# Mutating a nanobody against an anti-sigma factor antagonist

The target is an anti-sigma factor antagonist from an Acidobacteriota bacterium.

Target sequence: MMQIEVIEDESQHVVIVGLSGRMDSSNSRAFEEKMVNLIQAGKTRMVVDCAQLQYISSAGLRVFLMAAKQLTMAKGKLILASLNDDVRQVFNLTGFSSIFQICDSREEAIRNHGD

Starting nanobody, numbered sequentially along its chain: QVQLVESGGGLVQAGGSLRLSCAASGYTDSLEYYGWFRQAPGKEREGVAAMFTGFGLTLYADSVKGRFTISRDKGKNTVYLQMDSLKPEDTATYYCAASSDPVALPDDYQWGQGTQVTVSS

In silico complex, binder last:
């Protein structure tokens, strides 16, 4: 089961999408649709907070690629936060850990949107 | 089967430029991912740049963003890494990788042999 929480930090102009549980092919479309809807609504400074994300499948990784594409087209920025050891290992093995911007905490990710 | 051959490495002074090439041969039409990786002595291999052709997306490590550019010439089946404003910390062996699955694990990538880039101060 996966849960998606959206928090808008109006003071920093950042949207935080919190993921909880396990992301697989049965629920990855819900995450994709949420991300696309936010980006189309002009929310282009985004943090995906993975502190409660326990597992991610290849279907979930494809959503991160799609979100990166959409944000690039919108001239926005995607930062990931708080990957646990298991999810970080998946990102390390795919090479994603070097090419996605990943922070240790939600707070650091918000600061990295600062300018 | 796909084979990858890197070229273009060498010795360059800090601030200089190099262009790496990765020539792909074999069944290249199915490839959806090309990546450049690097490994310095005593360090783990890290991703530098990625091109996801099925998604129309390029991504870069923060340490090289703005200085490195990945590109592809479909007619020559060649992927390039243009490296500008080189720094001594860019010194590493650079590897080209490709896959028909953009989320495959590195063990499933086709890898090139690597080309050495040395940036002197």
């Amino acid at each position: 089961m996966m849960q998606i929480e959206v928090i808008e930090d109006e003071s920093q102009h950042v949207v935080i999408v919190g993921l909880s549980g396990r992301m697989d092919s049965s629920n990855s479309r819900a995450f994709e649709e949420k991300m696309v809807n936010l980006i189309q609504a002009g929310k282009t400074r985004m943090v995906v907070d993975c502190a409660q994300l326990q597992y991610i499948s290849s279907a979930g990784l494809r959503v991160f690629l799609m979100a990166a594409k959409q944000l690039t087209m919108a001239k926005g920025k995607l930062i990931l936060a708080s990957l646990n050891d298991d999810v970080r290992q998946v990102f390390n093995l795919t090479g994603f850990s070097s090419i996605f911007q990943i922070c240790d905490s939600r707070e650091e990710a918000i600061r990295n949107h600062g300018d | 089967q796909v084979q990858l051959v890197e070229s273009g490495g060498g010795l360059v002074q800090a601030g200089g430029s190099l262009r790496l090439s990765c020539a792909a041969s074999g069944y290249t039409d199915s490839l959806e991912y090309y990546g450049w990786f690097r490994q310095a002595p005593g360090k783990e291999r890290e991703g530098v740049a990625a091109m996801f052709t099925g998604f129309g997306l390029t991504l870069y490590a923060d340490s090289v963003k703005g200085r490195f550019t990945i590109s592809r010439d479909k007619g020559k089946n060649t992927v390039y890494l243009q490296m500008d404003s080189l720094k001594p910390e860019d010194t590493a062996t650079y590897y080209c990788a490709a896959s028909s699955d953009p989320v495959a694990l590195p063990d499933d990538y086709q890898w090139g042999q690597g080309t050495q880039v040395t940036v002197s101060s």

All structures and changes in binding described here are predictions, not measurements.

## CDR2 and the target's hydrophobic patch

What does F52N+F55V do to the starting nanobody?

The variant is predicted to bind far worse. In the binder's CDR2, F52 rests against target L65, F96 and I99, while F55 covers target L65 and M66. A polar asparagine and a short valine probably leave this greasy patch poorly covered, though the variant has no reliable modelled position on the target. The starting nanobody remains the working design.

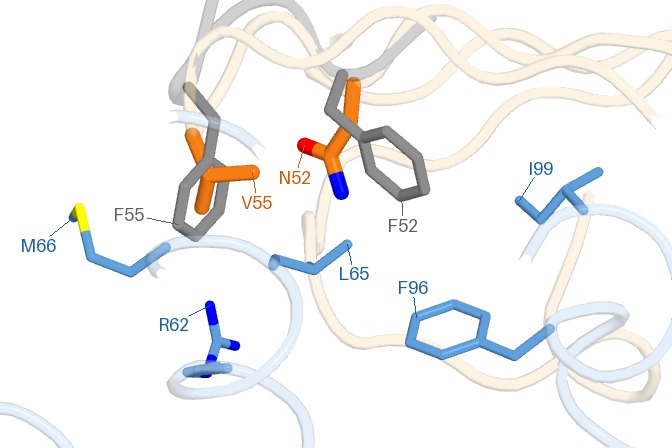
F52N+F55V laid onto the earlier pose, with old side chains gray, new ones orange and target R62, L65, M66, F96 and I99 blue. In every panel, a dashed line is a polar contact in that particular model; only those that persist from model to model count as bonds in the text.

How does F52Y+L59I fare?

It too is predicted to bind far worse. Tyrosine adds a hydroxyl to a ring surrounded by hydrophobic residues, and isoleucine moves the branch point of L59, which lies against target I99 and F100. Either could spoil the fit, and there is no trustworthy model of the complex to show how.

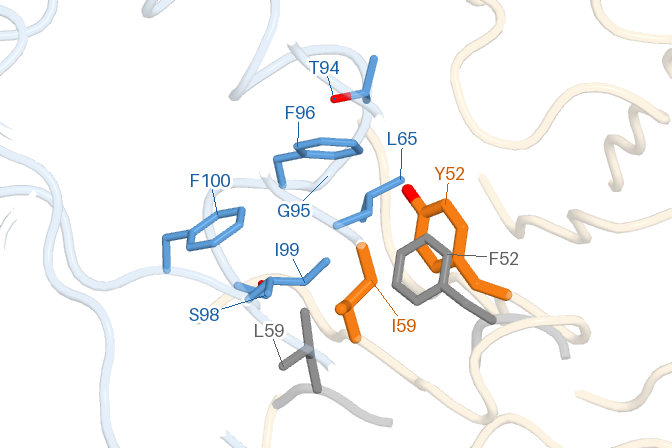
F52Y+L59I beside target L65, F96, I99 and F100.

## CDR3 beside target R62

What happens with P102I?

The prediction is for much worse binding. The binder's P102 leans on target R62, and its ring restricts the CDR3 backbone. Isoleucine is bulkier and lifts that restraint, so it may alter the loop's shape, but the variant cannot be placed with confidence.

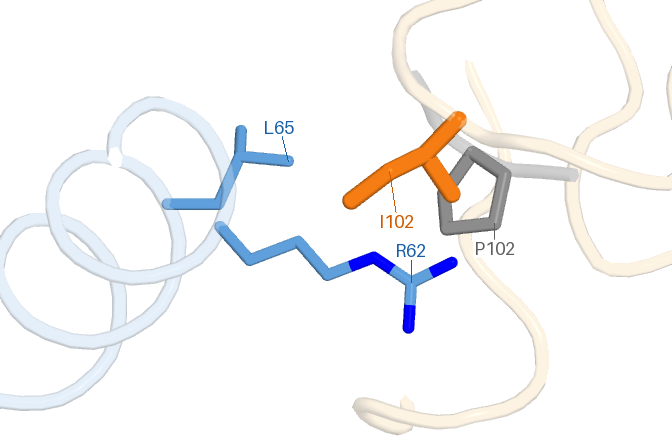
P102I next to target R62 and L65.

And P102S, at the same position?

This variant is predicted to bind worse, though the loss is smaller than with isoleucine. Its placement is also uncertain. Since a small polar residue and a larger hydrophobic one both fall short, proline's particular shape may be what suits the spot beside target R62.

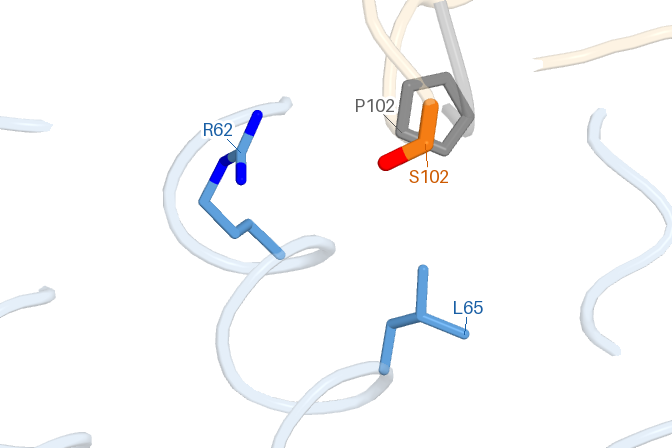
P102S next to target R62 and L65.

What is the effect of D101Y?

Predicted binding is far worse. The binder's D101 forms a salt bridge with target R62, and tyrosine replaces its negative charge with a large neutral ring. No dependable pose emerges, so the lost charge pairing is a plausible cause, with crowding another possibility.

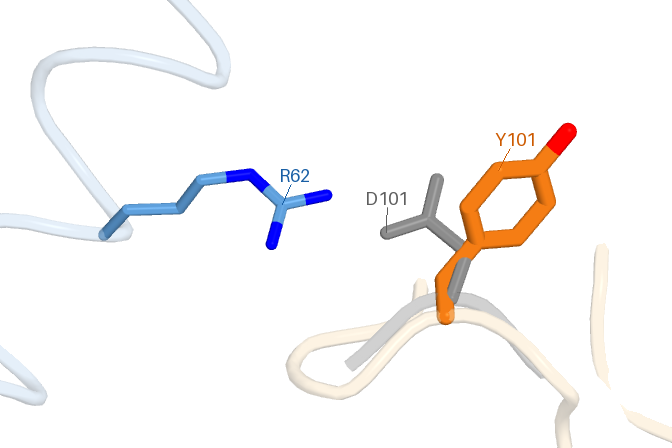
D101Y laid onto the earlier pose, with target R62.

## Rings and branched side chains in CDR2 and CDR3

Does L59P make a difference?

The variant is predicted to bind about as well as the working design. Proline keeps leucine's contact with target I99 but touches target S98 instead of F100. A backbone hydrogen bond to target K69 passes from binder F55 to G54, and binder P102 reaches target L65. Meanwhile, binder G47 loses its backbone hydrogen bond to target S98, and binder L57 leaves target A68. These shifts may roughly cancel, and the working design keeps L59.

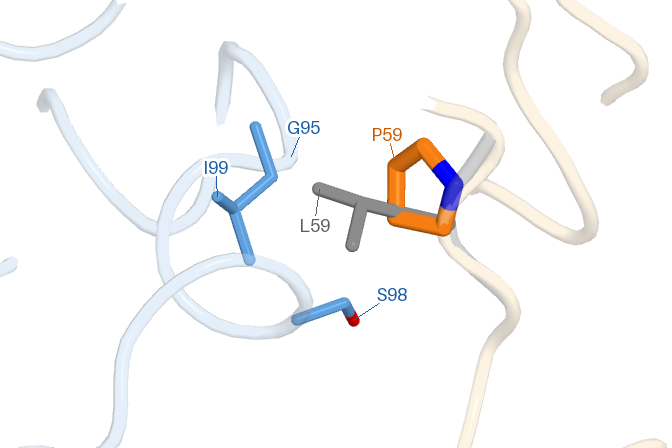
L59P near target G95, S98 and I99, with the old binder laid onto the new pose.

What if two CDR2 residues trade places, as in F55L+L59F?

The swap is predicted to bind much worse. It takes a ring away from target L65 and M66 and puts one where leucine meets target I99 and F100. The resulting complex is too uncertain to interpret, but with overall composition unchanged, shape at each site seems to matter beyond hydrophobicity.

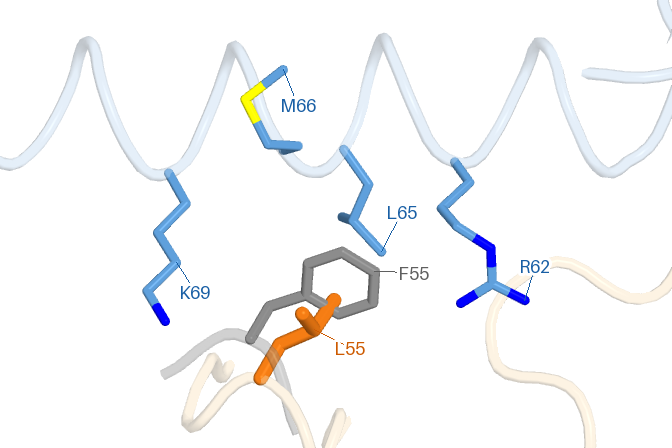
F55L with target R62, L65, M66 and K69.

Where does F55Q+V103L lead?

It leads to far worse predicted binding. Glutamine offers a polar amide to the hydrophobic target L65 and M66. Leucine lengthens the binder's V103, which sits against S58, L61 and R62 on a target helix. The variant has no convincing pose, and either mutation could be responsible.

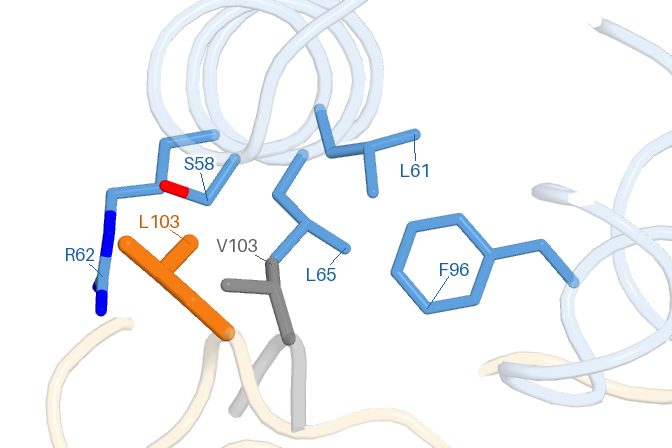
V103L laid onto the earlier pose, among target S58, L61, R62, L65 and F96.

What comes of F55Y+Y109R?

This variant is predicted to bind far better, and it becomes the working design. Y55 keeps an aromatic ring on target L65 and M66, although the backbone hydrogen bond to target K69 is gone. R109 preserves the hydrogen bond to the backbone of target T94 and also lies against that residue, as suits a long, flexible hydrogen-bond donor. Elsewhere, binder V103 gains contact with target F96, and binder L57 parts from target K69. These modest shifts do not fully explain so large a gain, and neither mutation can be credited alone.

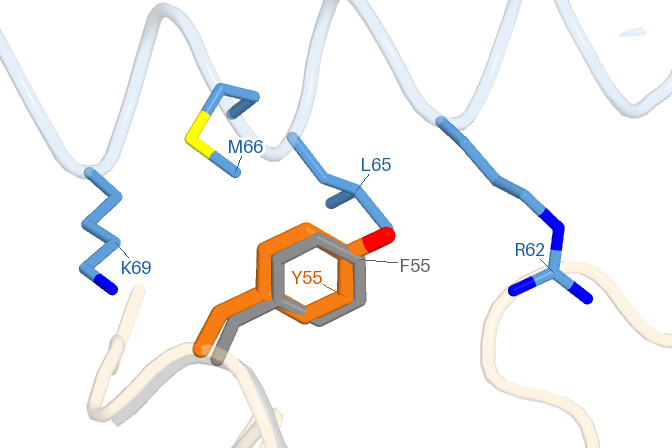
F55Y with target R62, L65, M66 and K69.

How does the new working design respond to F52D+L59Q?

With these mutations it is predicted to bind far worse. F52 and L59 together cover target L65, F96, I99 and F100. Burying a charge and an amide there would cost them their contact with water, which probably explains the loss, though the modelled arrangement is unreliable.

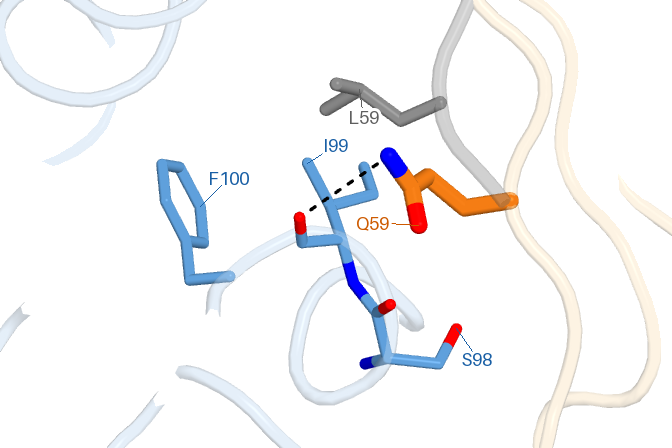
L59Q beside target S98, I99 and F100.

## Along CDR3 and its neighbours

What does S100D+R109Y change?

Binding is predicted to be much worse. Binder position 100 has no stable target contact as either serine or aspartate. The restored Y109 still hydrogen-bonds to the backbone of target T94 but lacks arginine's packing there, and the binder's framework residue F37 loses touch with target G95. This is consistent with a useful role for R109, but the new charge at 100 could also disturb the loop.

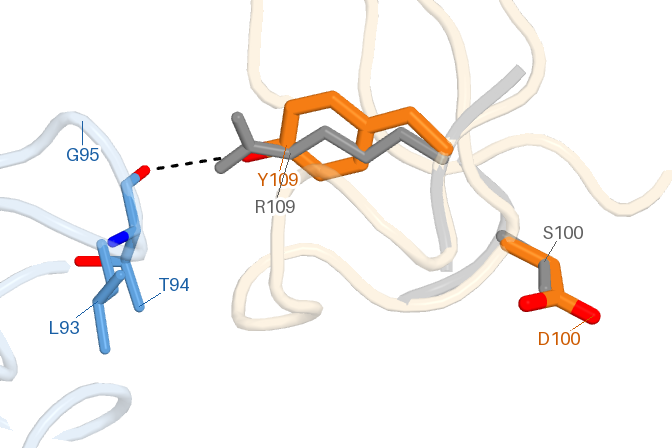
S100D+R109Y with target L93, T94 and G95.

What about F52W+P102Y?

The pair is predicted to bind far worse. Tryptophan enlarges the ring facing target L65, F96 and I99, while tyrosine replaces the proline that now touches target R62 and L65. Crowding or a changed loop shape would fit the earlier results at these positions, but there is no credible pose to check.

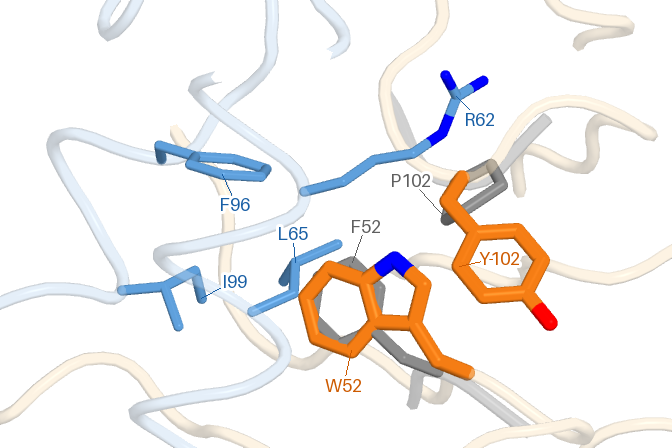
F52W+P102Y among target R62, L65, F96 and I99.

What does V103L do by itself?

Even alone, it gives far worse predicted binding. Leucine touches the same target residues as valine: S58, L61, R62 and F96. Around it, however, binder P102 loses its packing against target R62, binder R109 against target T94, and binder F37 against target G95, while binder L57 regains target K69. The longer side chain may wedge other parts of the binder away from the surface.

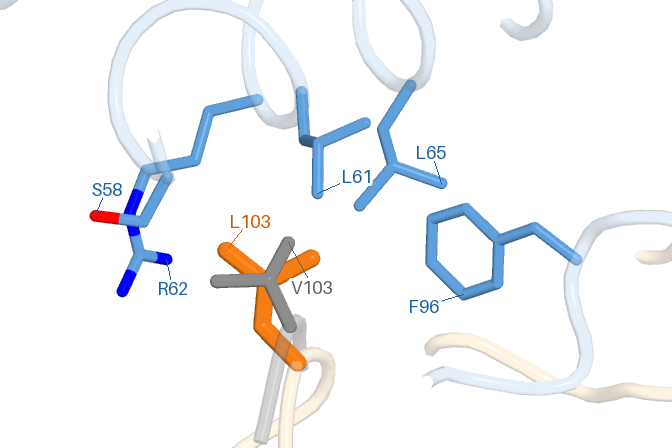
V103L among target S58, L61, R62, L65 and F96.

How does P106K turn out?

It is predicted to bind far better and is carried into the working design. Just before this mutation, P106 touches only target L93. K106 hydrogen-bonds to the backbone of target N92, forms a backbone-to-backbone hydrogen bond with target L93, and lies along L93, T94 and G95. Unlike proline, lysine has a backbone NH and a charged amine, both suited to the carbonyls typically exposed where a helix ends. That may outweigh the lost packing of binder F37 against target G95 and binder R109 against target T94.

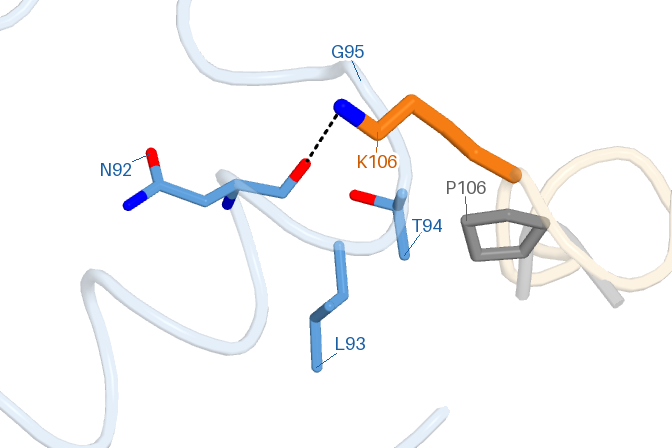
P106K beside target N92, L93, T94 and G95.

## The target helix from S58 to K69

What follows from Y55I+D101S?

The variant is predicted to bind worse than the working design. I55 keeps contact with target L65 and recovers the backbone hydrogen bond to target K69, but no longer reaches target M66. S101 only grazes target R62, where aspartate makes a salt bridge. Both reduced coverage and the missing charge could contribute.

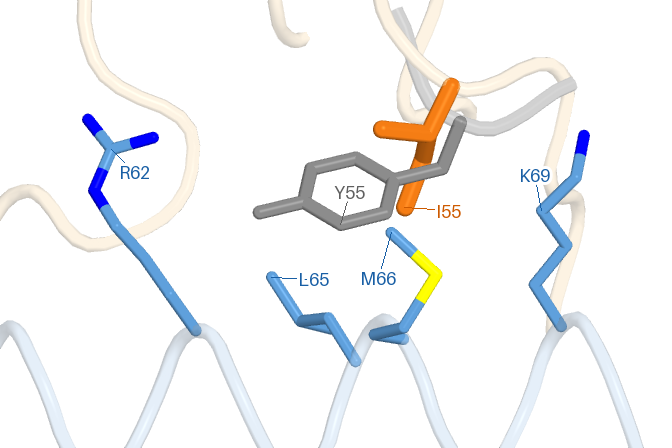
Y55I with target R62, L65, M66 and K69.

How does Y55W compare?

Tryptophan here is predicted to bind much worse. Y55 lays a single ring across target L65 and M66, and the fused rings of tryptophan may not fit the same way. The variant's position on the target is unresolved, but being aromatic is apparently not enough.

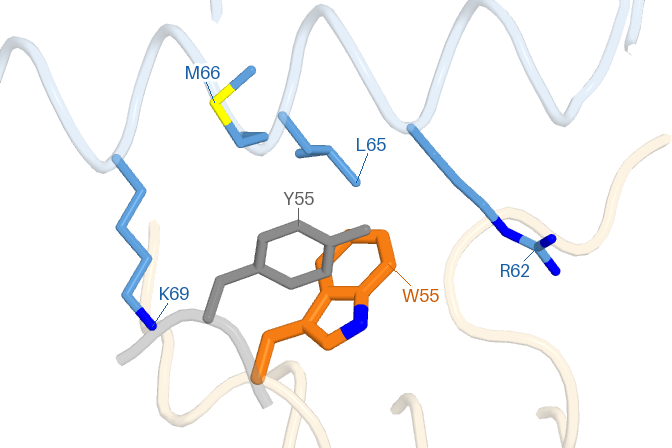
Y55W with target R62, L65, M66 and K69.

What is the result of D101N+V103L?

The combination is predicted to bind worse. Asparagine is close to aspartate in size but neutral, and the salt bridge to target R62 disappears with no lasting contact in its place. L103 keeps valine's partners and adds target L65, so touching more of the target need not make a better variant. How the loss divides between the mutations is unclear.

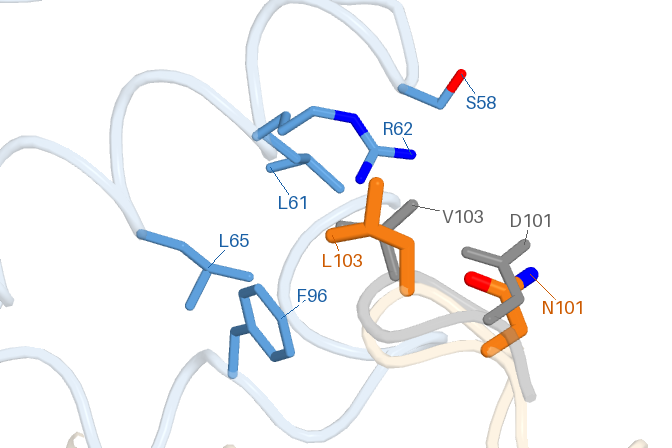
D101N+V103L among target S58, L61, R62, L65 and F96.

## The whole interface

Which design comes out best?

The nanobody carrying F55Y+P106K+Y109R does. It is predicted to bind far better than the start, with a confidently modelled interface.

Final sequence: QVQLVESGGGLVQAGGSLRLSCAASGYTDSLEYYGWFRQAPGKEREGVAAMFTGYGLTLYADSVKGRFTISRDKGKNTVYLQMDSLKPEDTATYYCAASSDPVALKDDRQWGQGTQVTVSS

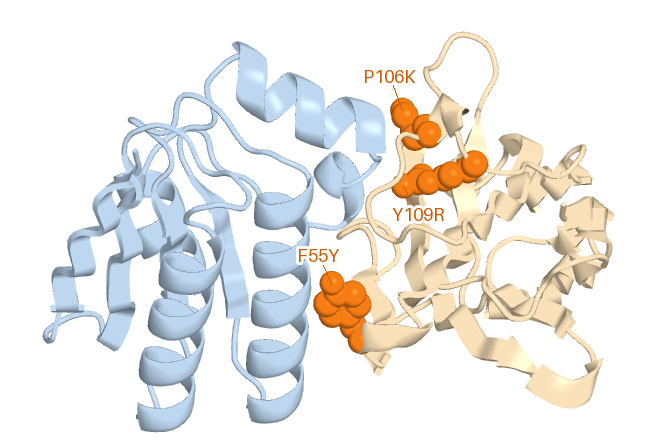
The final complex, with the target pale blue, the binder pale orange and the side chains of F55Y+P106K+Y109R as orange spheres.

What does this target want from a binder?

The predictions favor closely fitted hydrophobic cover. In CDR2, that means F52 against target L65, F96 and I99, a single aromatic ring at 55 over target L65 and M66, L57 against target L65 and A68, and L59 against target I99 and F100, though proline is tolerated at 59. In CDR3, it means a compact V103 against target L61 and F96, with L105 on target L93. L57 and L105 are never varied, so only their contacts support them.

Around this core, the predictions favor an acidic D101 and a rigid P102 beside target R62. They also favor long hydrogen-bond donors facing the target backbone from N92 to T94. The case is clearest for K106, since the gain with R109 comes only together with Y55.

They argue against leucine at 103, tryptophan at 55, replacing P102 and removing the charge at 101. Polar or larger residues at 52 and non-aromatic ones at 55 also look best avoided, although that evidence comes only from paired mutations.